# Antibody substitutions against a bacterial fibronectin type-III domain-containing protein

Target sequence: MHRIPMLLAAVALLALTANGCSDSASTSSAPDEDLTPPTAPVNLSISVKDDQVTVAWRENSELDLAGYRVYRTVNEQDMALADTSDHARFVDTIEQSGLFNLAYRISALDESGNESALSIAVEVTVDTGEPIIASGLDD

Starting antibody Fv, heavy chain (HC) and light chain (LC): VH: EVQLQQSGAELVRPGASVKLSCKASGYNVTGLNIHWVKQTPVHGLEWIGAINLEILARVYNQKFKGKATLTADISSTTAYMELRSLTSEDSAVYFCISQRTDSPVDYWGQGTTLTVSS VL: DIVMTQSPSSLAVSAGEKVTLSCKSSQSLYDKEDDENELAWYQQKPGLSPTLLIYWASTRHSGVPDRFTGSGSGTDFTLTITSVQAEDLAVYYCKQSYNYWTFGGGTKLEIK

Co-folded model of the target and the binder:
């Protein structure tokens, strides 16, 4: 099975994202503590079936990976943490009726609590059905 | 097999916007992705982003976010790329490329030459 | 970001000669789930659009002559043309598709 998922990520590196350590004037060739965050998730793909949105990405290879955080923007609201995932996949079930403009960005988290930069956003518009019309005349 | 027909060459002024089109003849939009690539002598081939014609999912190279907007008309199987706030740096040949989801094979349109000049 | 570096930037050879073009990525392109390297080669003849030659590092696209051979894995990839022909005058690009798309800078092949 070949995988060239349509949908996307870019790598952004945020040094010291989880630790906030100041004043590192020098570094050793090998850090004894894991202060290095994971790489940002890459190559997000998205599919839509009915009211389910599935986001997938390439699995991070770090041995100390703890999982992922899934951030979502709904319509014009601010981006918010929607959920976490132990795997390189997230299923978002949209329970409300309507038209939703969605954008997803993913970060990786290691066992030391370091969080990667966010992936590039993948965007989709989902129509989960029209609200029930109060008239009741034709449906 | 998808056949791609891109819109003709454009000559535009700085500050304007332009909308390039890519018609995918051959019907089936199932799993059909349309990618856009910019070609210049200085930077070579640069991927701009992609749009899926089945579900209208979109993704952009961060460098082109804000410059390019990808849309499509599913009923006519036509993808569009709008470039805004044009400068001479936007002068290039722009390709659209068809690719089925999960396929390593792609097919390129003939290219559209954009010239941004005073 | 995955950086793709091609070498040489240009070369000229006589018809019938063997050429070897290099493409290196800043990180591995091997996809464990598919057991494939996400590396493709394209040929762009003067005035024309690029066309796909090789995908998955070594799989020849339909209709591509046998003289074109892709090889390599991980970060180091090679396109070999075993008997260069006049119609092979082109710029050759590699592309990674492990994290979206990034192209190498191209290698211009001329026939003496």
């Amino acid at each position: 099975m070949h995988r060239i998922p349509m949908l996307l990520a870019a790598v952004a590196l945020l040094a010291l994202t989880a630790n906030g350590c100041s004043d590192s004037a020098s570094t050793s060739s090998a850090p004894d503590e894991d202060l290095t965050p994971p790489t940002a998730p890459v190559n997000l793909s998205i599919s839509v079936k009915d009211d389910q949105v599935t986001v997938a990405w390439r699995e991070n290879s770090e041995l100390d990976l703890a999982g992922y955080r899934v951030y979502r923007t709904v319509n014009e609201q601010d981006m918010a943490l929607a959920d976490t995932s132990d795997h390189a996949r997230f299923v978002d079930t949209i329970e409300q009726s309507g038209l939703f403009n969605l954008a997803y960005r993913i970060s990786a988290l290691d066992e030391s609590g370091n969080e990667s930069a966010l992936s590039i956003a993948v965007e989709v518009t989902v129509d989960t059905g029209e609200p029930i019309i109060a008239s009741g005349l034709d449906d | 097999e998808v056949q791609l027909q891109q819109s003709g060459a454009e000559l535009v002024r700085p500050g304007a916007s332009v909308k390039l089109s890519c018609k995918a003849s051959g019907y089936n939009v199932t799993g059909l992705n349309i990618h856009w690539v910019k070609q210049t002598p200085v930077h070579g081939l640069e991927w701009i982003g992609a749009i899926n014609l089945e579900i209208l999912a979109r993704v952009y190279n961060q460098k082109f976010k804000g410059k390019a907007t990808l849309t499509a008309d599913i009923s006519s199987t036509t993808a569009y790329m709008e470039l805004r706030s044009l400068t001479s740096e936007d002068s290039a040949v722009y390709f659209c490329i068809s690719q089925r989801t999960d396929s390593p094979v792609d097919y390129w349109g003939q290219g559209t030459t954009l010239t941004v000049s005073s | 970001d995955i950086v793709m570096t091609q070498s040489p930037s240009s070369l000229a050879v006589s018809a019938g000669e063997k050429v070897t073009l290099s493409c290196k990525s800043s990180q591995s392109l091997y996809d464990k789930e598919d057991d494939e390297n996400e590396l493709a080669w394209y040929q762009q003849k003067p005035g024309l659009s690029p066309t796909l030659l090789i995908y998955w590092a070594s799989t020849r696209h339909s209709g591509v002559p046998d003289r074109f051979t892709g090889s390599g894995s991980g970060t180091d990839f090679t396109l070999t043309i075993t008997s260069v022909q006049a119609e092979d005058l082109a710029v050759y690009y590699c592309k990674q598709s492990y994290n979206y798309w990034t192209f190498g800078g191209g290698t211009k092949l001329e026939i003496k």

The site combines target strands around Ile46 and Glu123 with loops around Asn43 and Arg58. Initially, CDR-H2 faces the strands while CDR-L1 and CDR-L3 face the loops. Numbering is sequential along each chain, without an antibody scheme.

All structures and binding effects here come from prediction, not laboratory measurement. Each variant is compared with the working design, the best so far.

## HC p.Pro104Asp + LC p.Tyr100Trp

What follows from an acid in CDR-H3 and a larger ring in CDR-L3?

Result: Predicted binding is about unchanged, so neither is kept. LC Trp100 retains tyrosine's backbone hydrogen bond to target Asn43, but loses the packing there and the bond to target Leu44. HC position 104 makes no lasting contact either way.

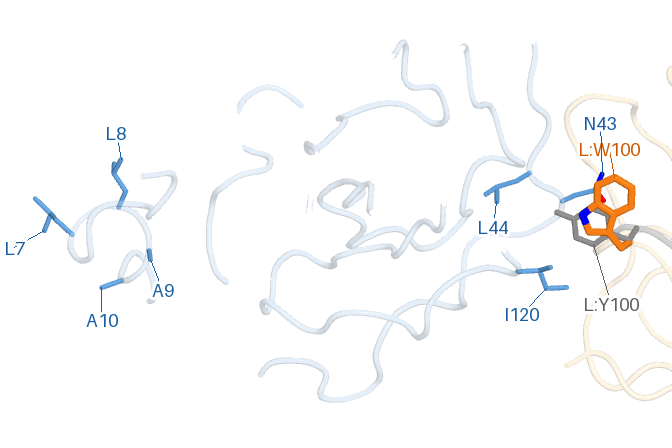
LC p.Tyr100Trp near target Asn43, Leu44 and Ile120, with the old side chain gray, the new orange and the target blue. Throughout, dashed lines are the polar contacts of just the one model drawn; some don't hold up in repeat predictions, and the text doesn't count them.

## HC p.Asn52Leu + p.Arg58Gly + p.Ser103Leu

How do two leucines and a glycine fare in CDR-H2 and CDR-H3?

Result: The set is predicted to diminish binding sharply and yields no reliable placement. Previously, HC Asn52 rested against target Met6, HC Ser103 grazed target His2, and HC Arg58 bonded backbone to backbone with target Glu123. Flexible glycine might loosen that pairing, but no substitution is isolated.

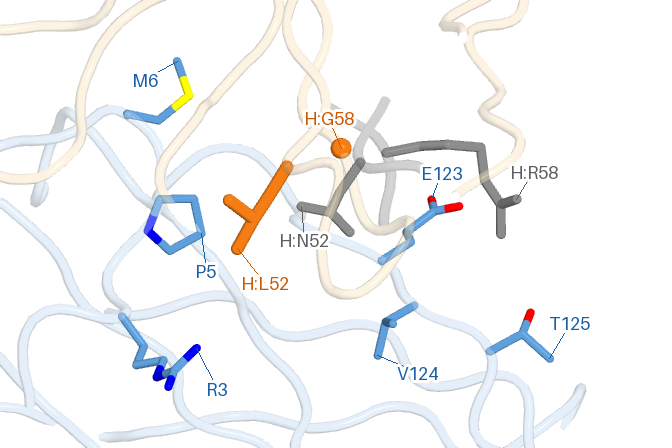
HC p.Arg58Gly + p.Asn52Leu with target Met6 and Glu123.

## LC p.Tyr98Glu

What happens when this CDR-L3 aromatic becomes an acid?

Result: Binding is predicted to diminish greatly. Glutamate forms a salt bridge with target Arg58, replacing tyrosine's packing and backbone hydrogen bond. The antibody repositions, and LC Asn99 and Tyr100 lose hydrogen bonds to target Asn43. The charge pair apparently cannot replace a ring that helps seat the loop.

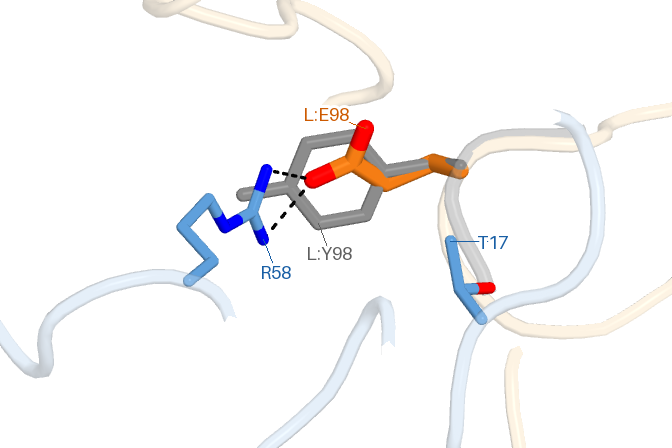
LC p.Tyr98Glu with target Arg58 and Thr17, the old binder overlaid on the new pose.

## HC p.Glu54Asp + p.Thr101Asn + LC p.Asn99Ala

What do these substitutions across CDR-H2, CDR-H3 and CDR-L3 do?

Result: They are predicted to boost binding, and this becomes the working design. LC Ala99 gives up asparagine's bond to the target Asn43 backbone but still lies against target Val42. LC Tyr98 now bonds to target Asn43, LC Tyr100 reaches target Val42, and HC Arg58 gains packing against target Glu123.

A smaller residue may let the flanking tyrosines settle closer, although credit cannot be assigned. HC Asn101 also trades faint contacts with target Ile4 and Met6 for packing against Leu13, while HC position 54 stays unengaged.

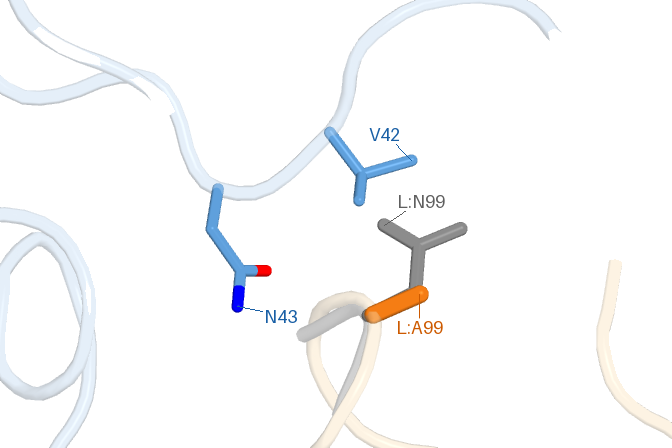
LC p.Asn99Ala with target Val42 and Asn43, the old binder overlaid on the new pose.

## HC p.Arg100Ala + LC p.His61Asn

Does replacing a CDR-H3 arginine and a CDR-L2 histidine matter?

Result: Modelled binding stays level, and the pair is set aside. Neither position holds the target before or after, which probably explains why losing a charge matters little.

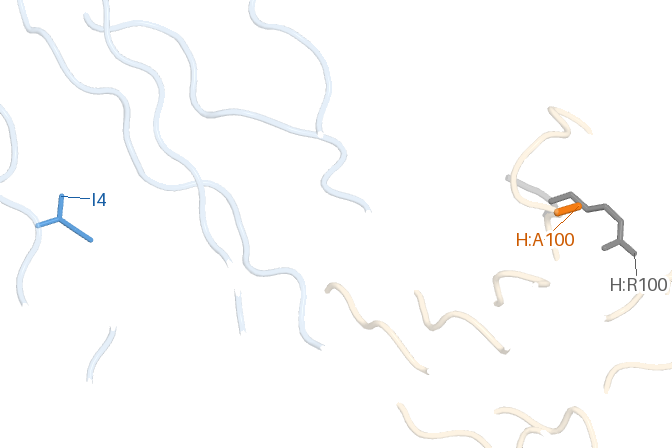
HC p.Arg100Ala near target Ile4.

## HC p.Tyr107Val + LC p.Tyr100Ala

What comes of shrinking a tyrosine in each of CDR-H3 and CDR-L3?

Result: Little change in binding is predicted, and the working design stands. LC Tyr100 had touched target Val42, Asn43 and Ile120 and bonded to the Asn43 and Leu44 backbone. In a rearranged complex, alanine instead meets target Thr17 through packing and a backbone bond, and HC Val59 gains target Val122. These contacts may compensate. HC position 107 remains uninvolved.

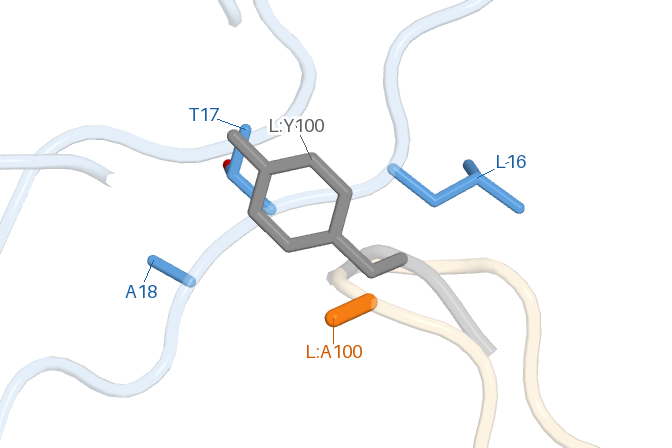
LC p.Tyr100Ala with target Leu16, Thr17 and Ala18, the old binder overlaid on the new pose.

## HC p.Val105Ile

What does one extra carbon do in CDR-H3?

Result: Expected binding holds steady, so valine stays. The antibody moves, but neither side chain has a persistent target partner.

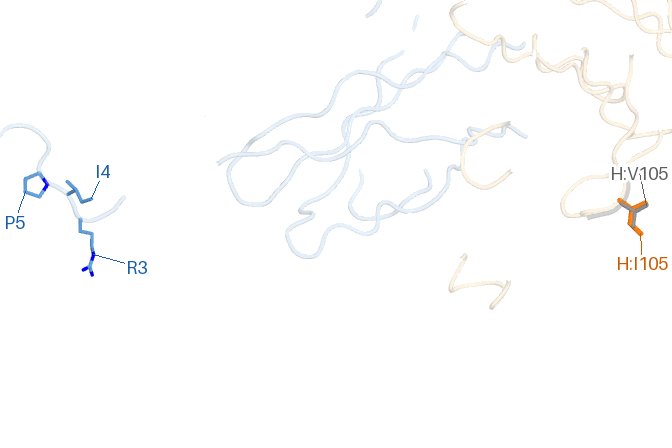
HC p.Val105Ile near target Arg3, Ile4 and Pro5.

## HC p.Ser103Gln + p.Val105Met

How do longer CDR-H3 side chains perform?

Result: They leave predicted binding much the same and are dropped. Both positions were unengaged, and the added length brings only a glancing contact between HC Gln103 and target Arg3.

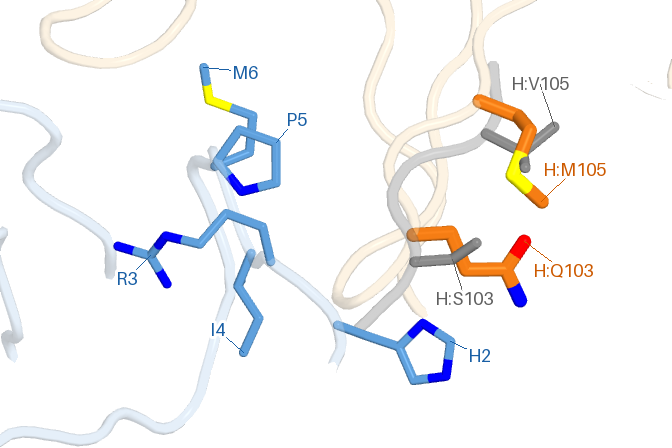
HC p.Ser103Gln + p.Val105Met near target His2 through Met6.

## HC p.Asn52Gln + p.Leu56Gly

What if CDR-H2 gains a longer amide and loses a leucine?

Result: This pair is predicted to boost binding and is carried forward. HC Asn52 had no consistent contact in the working design, whereas glutamine just reaches target Ile46. HC position 56 skims target Glu123 before and after. Added reach or glycine's flexibility may help the loop settle, but such light contacts explain little.

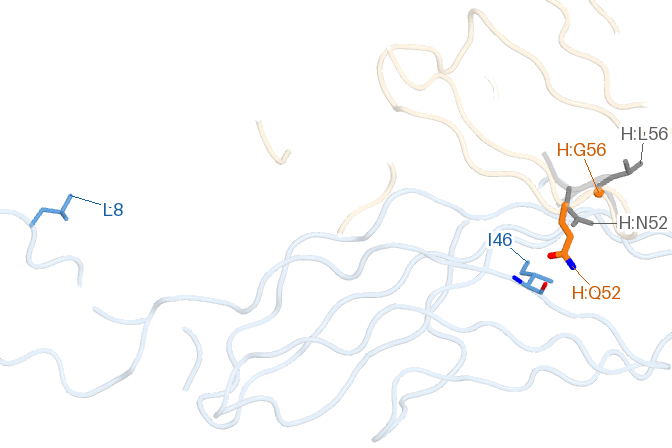
HC p.Asn52Gln + p.Leu56Gly with target Leu8 and Ile46.

## HC p.Asp54Glu

What is the effect of restoring this CDR-H2 glutamate?

Result: Binding is predicted to get a boost, and glutamate joins the working design. Neither acid engages the target, yet HC Gln52 gains a hydrogen bond to the target Ile46 backbone. The benefit seems indirect, perhaps through loop shape.

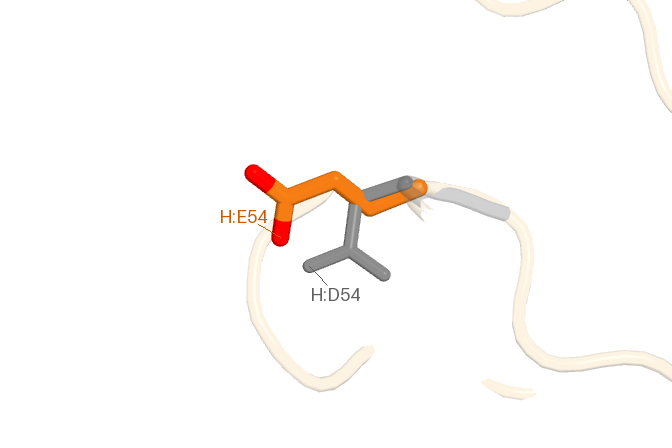
HC p.Asp54Glu, with no target residue close enough to draw.

## HC p.Ala57Leu + LC p.Tyr98His + p.Ala99Pro

How does a CDR-H2 leucine combine with histidine and proline in CDR-L3?

Result: The combination is predicted to diminish binding severely, with no dependable docked structure. HC Ala57 had fitted against target Ile46 and Val124, LC Tyr98 had held target Asn43 and Arg58, and LC Ala99 had met target Val42. Leucine could crowd the strands, histidine offers a smaller ring, and proline constrains the backbone. Any could be responsible.

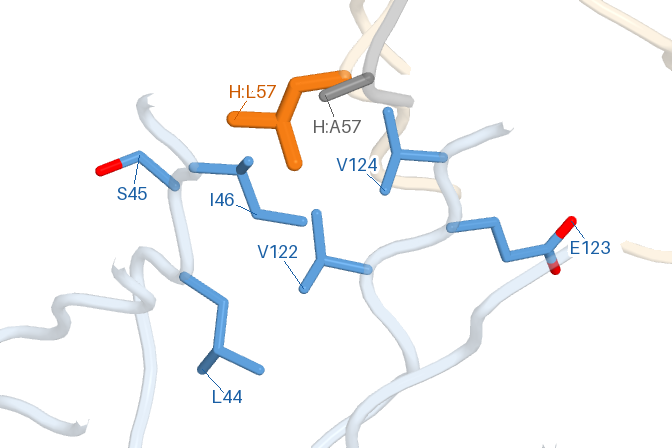
HC p.Ala57Leu with target Ile46 and Val124, the variant overlaid on the earlier design's pose.

## LC p.Tyr100Ile

How does a branched aliphatic residue behave at this CDR-L3 position?

Result: It is predicted to diminish binding heavily. Tyrosine's contacts with target Val42, Asn43 and Leu44 vanish, leaving a faint touch on Ile120. As the antibody moves, HC Gln52 and Ala57 lose target Ile46.

Earlier variants tolerated tryptophan and alanine here, so tyrosine is not indispensable. Each retained or found a backbone bond, which isoleucine does not. That may be the difference, though both had accompanying substitutions and different backgrounds.

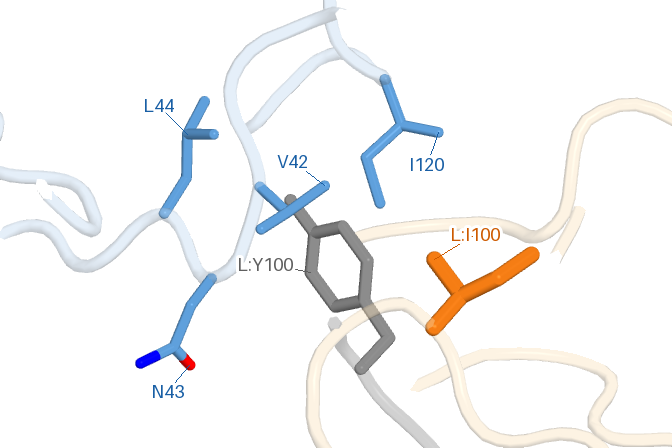
LC p.Tyr100Ile with target Val42, Asn43, Leu44 and Ile120.

## LC p.Asp31Ser

What happens when this CDR-L1 acid becomes neutral?

Result: Predicted binding hardly moves, and aspartate is retained. Its salt bridge with target Arg58 becomes a serine hydrogen bond, suggesting that a polar partner suffices.

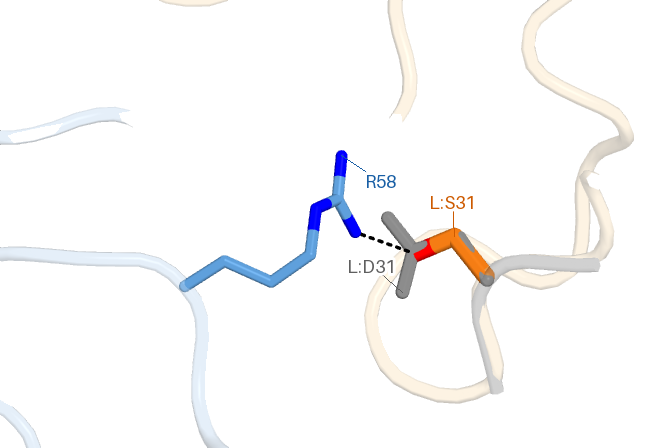
LC p.Asp31Ser with target Arg58.

## HC p.Gln52Ala + LC p.Tyr98Trp + p.Ala99Trp

What results from a CDR-H2 alanine and adjacent CDR-L3 tryptophans?

Result: Together they are predicted to diminish binding substantially. HC Ala52 loses glutamine's bond to target Ile46. LC Trp98 gives up target Asn43 and Arg58 and only brushes Val42, while LC Trp99 moves from target Val42 to Ala40 and Ser119. The bulky rings may displace the antibody, and new HC contacts with target Ile120 and Thr125 apparently do not compensate. Individual effects are unresolved.

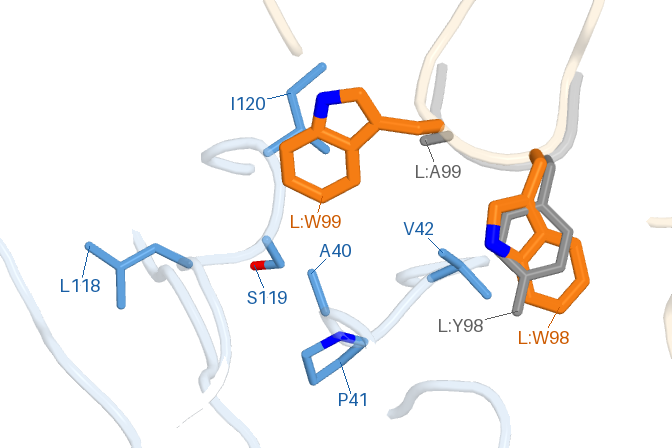
LC p.Ala99Trp + p.Tyr98Trp with target Ala40, Val42 and Ser119, the old binder overlaid on the new pose.

## The resulting design

The best design carries HC p.Asn52Gln + p.Leu56Gly + p.Thr101Asn + LC p.Asn99Ala. It is predicted to bind far better than the start, with a confidently modelled interface.

Final sequences: VH: EVQLQQSGAELVRPGASVKLSCKASGYNVTGLNIHWVKQTPVHGLEWIGAIQLEIGARVYNQKFKGKATLTADISSTTAYMELRSLTSEDSAVYFCISQRNDSPVDYWGQGTTLTVSS VL: DIVMTQSPSSLAVSAGEKVTLSCKSSQSLYDKEDDENELAWYQQKPGLSPTLLIYWASTRHSGVPDRFTGSGSGTDFTLTITSVQAEDLAVYYCKQSYAYWTFGGGTKLEIK

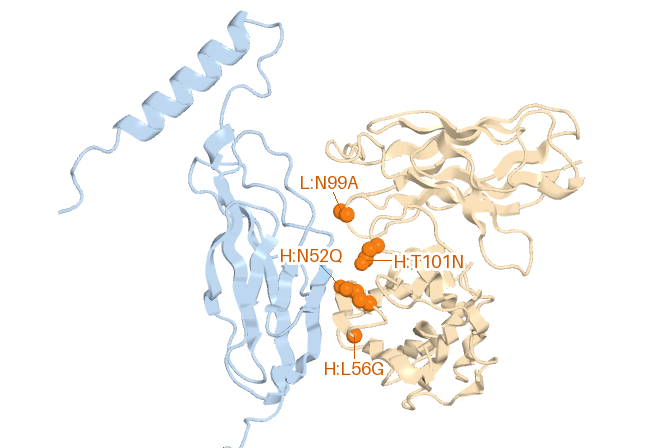
The whole final complex, target pale blue and binder pale orange, with side chains that differ from the start as orange spheres.

## What this target wants

Along the target strands, the predictions favor CDR-H2 backbone bonding and compact hydrophobic groups. HC Gln52 bonds to target Ile46, apparently helped by HC Glu54, while HC Ile55, Ala57 and Val59 cover target Ile46, Val122 and Val124. Target Glu123 pairs with the HC Arg58 backbone and forms a salt bridge with framework HC Lys65.

At the target loops, they favor a small residue between two tyrosines: LC Tyr98 for target Asn43 and Arg58, LC Ala99 for target Val42, and LC Tyr100 for target Val42 through Leu44 and Ile120. LC position 31 can offer target Arg58 either an acid or a hydroxyl.

The predictions argue most directly against LC Glu98 and Ile100. Bulk at HC 57, glycine at HC 58, and proline or tryptophan at LC 99 are suspect only from combined substitutions. Changes at HC 100, 103, 104, 105 and 107 bring no predicted gain.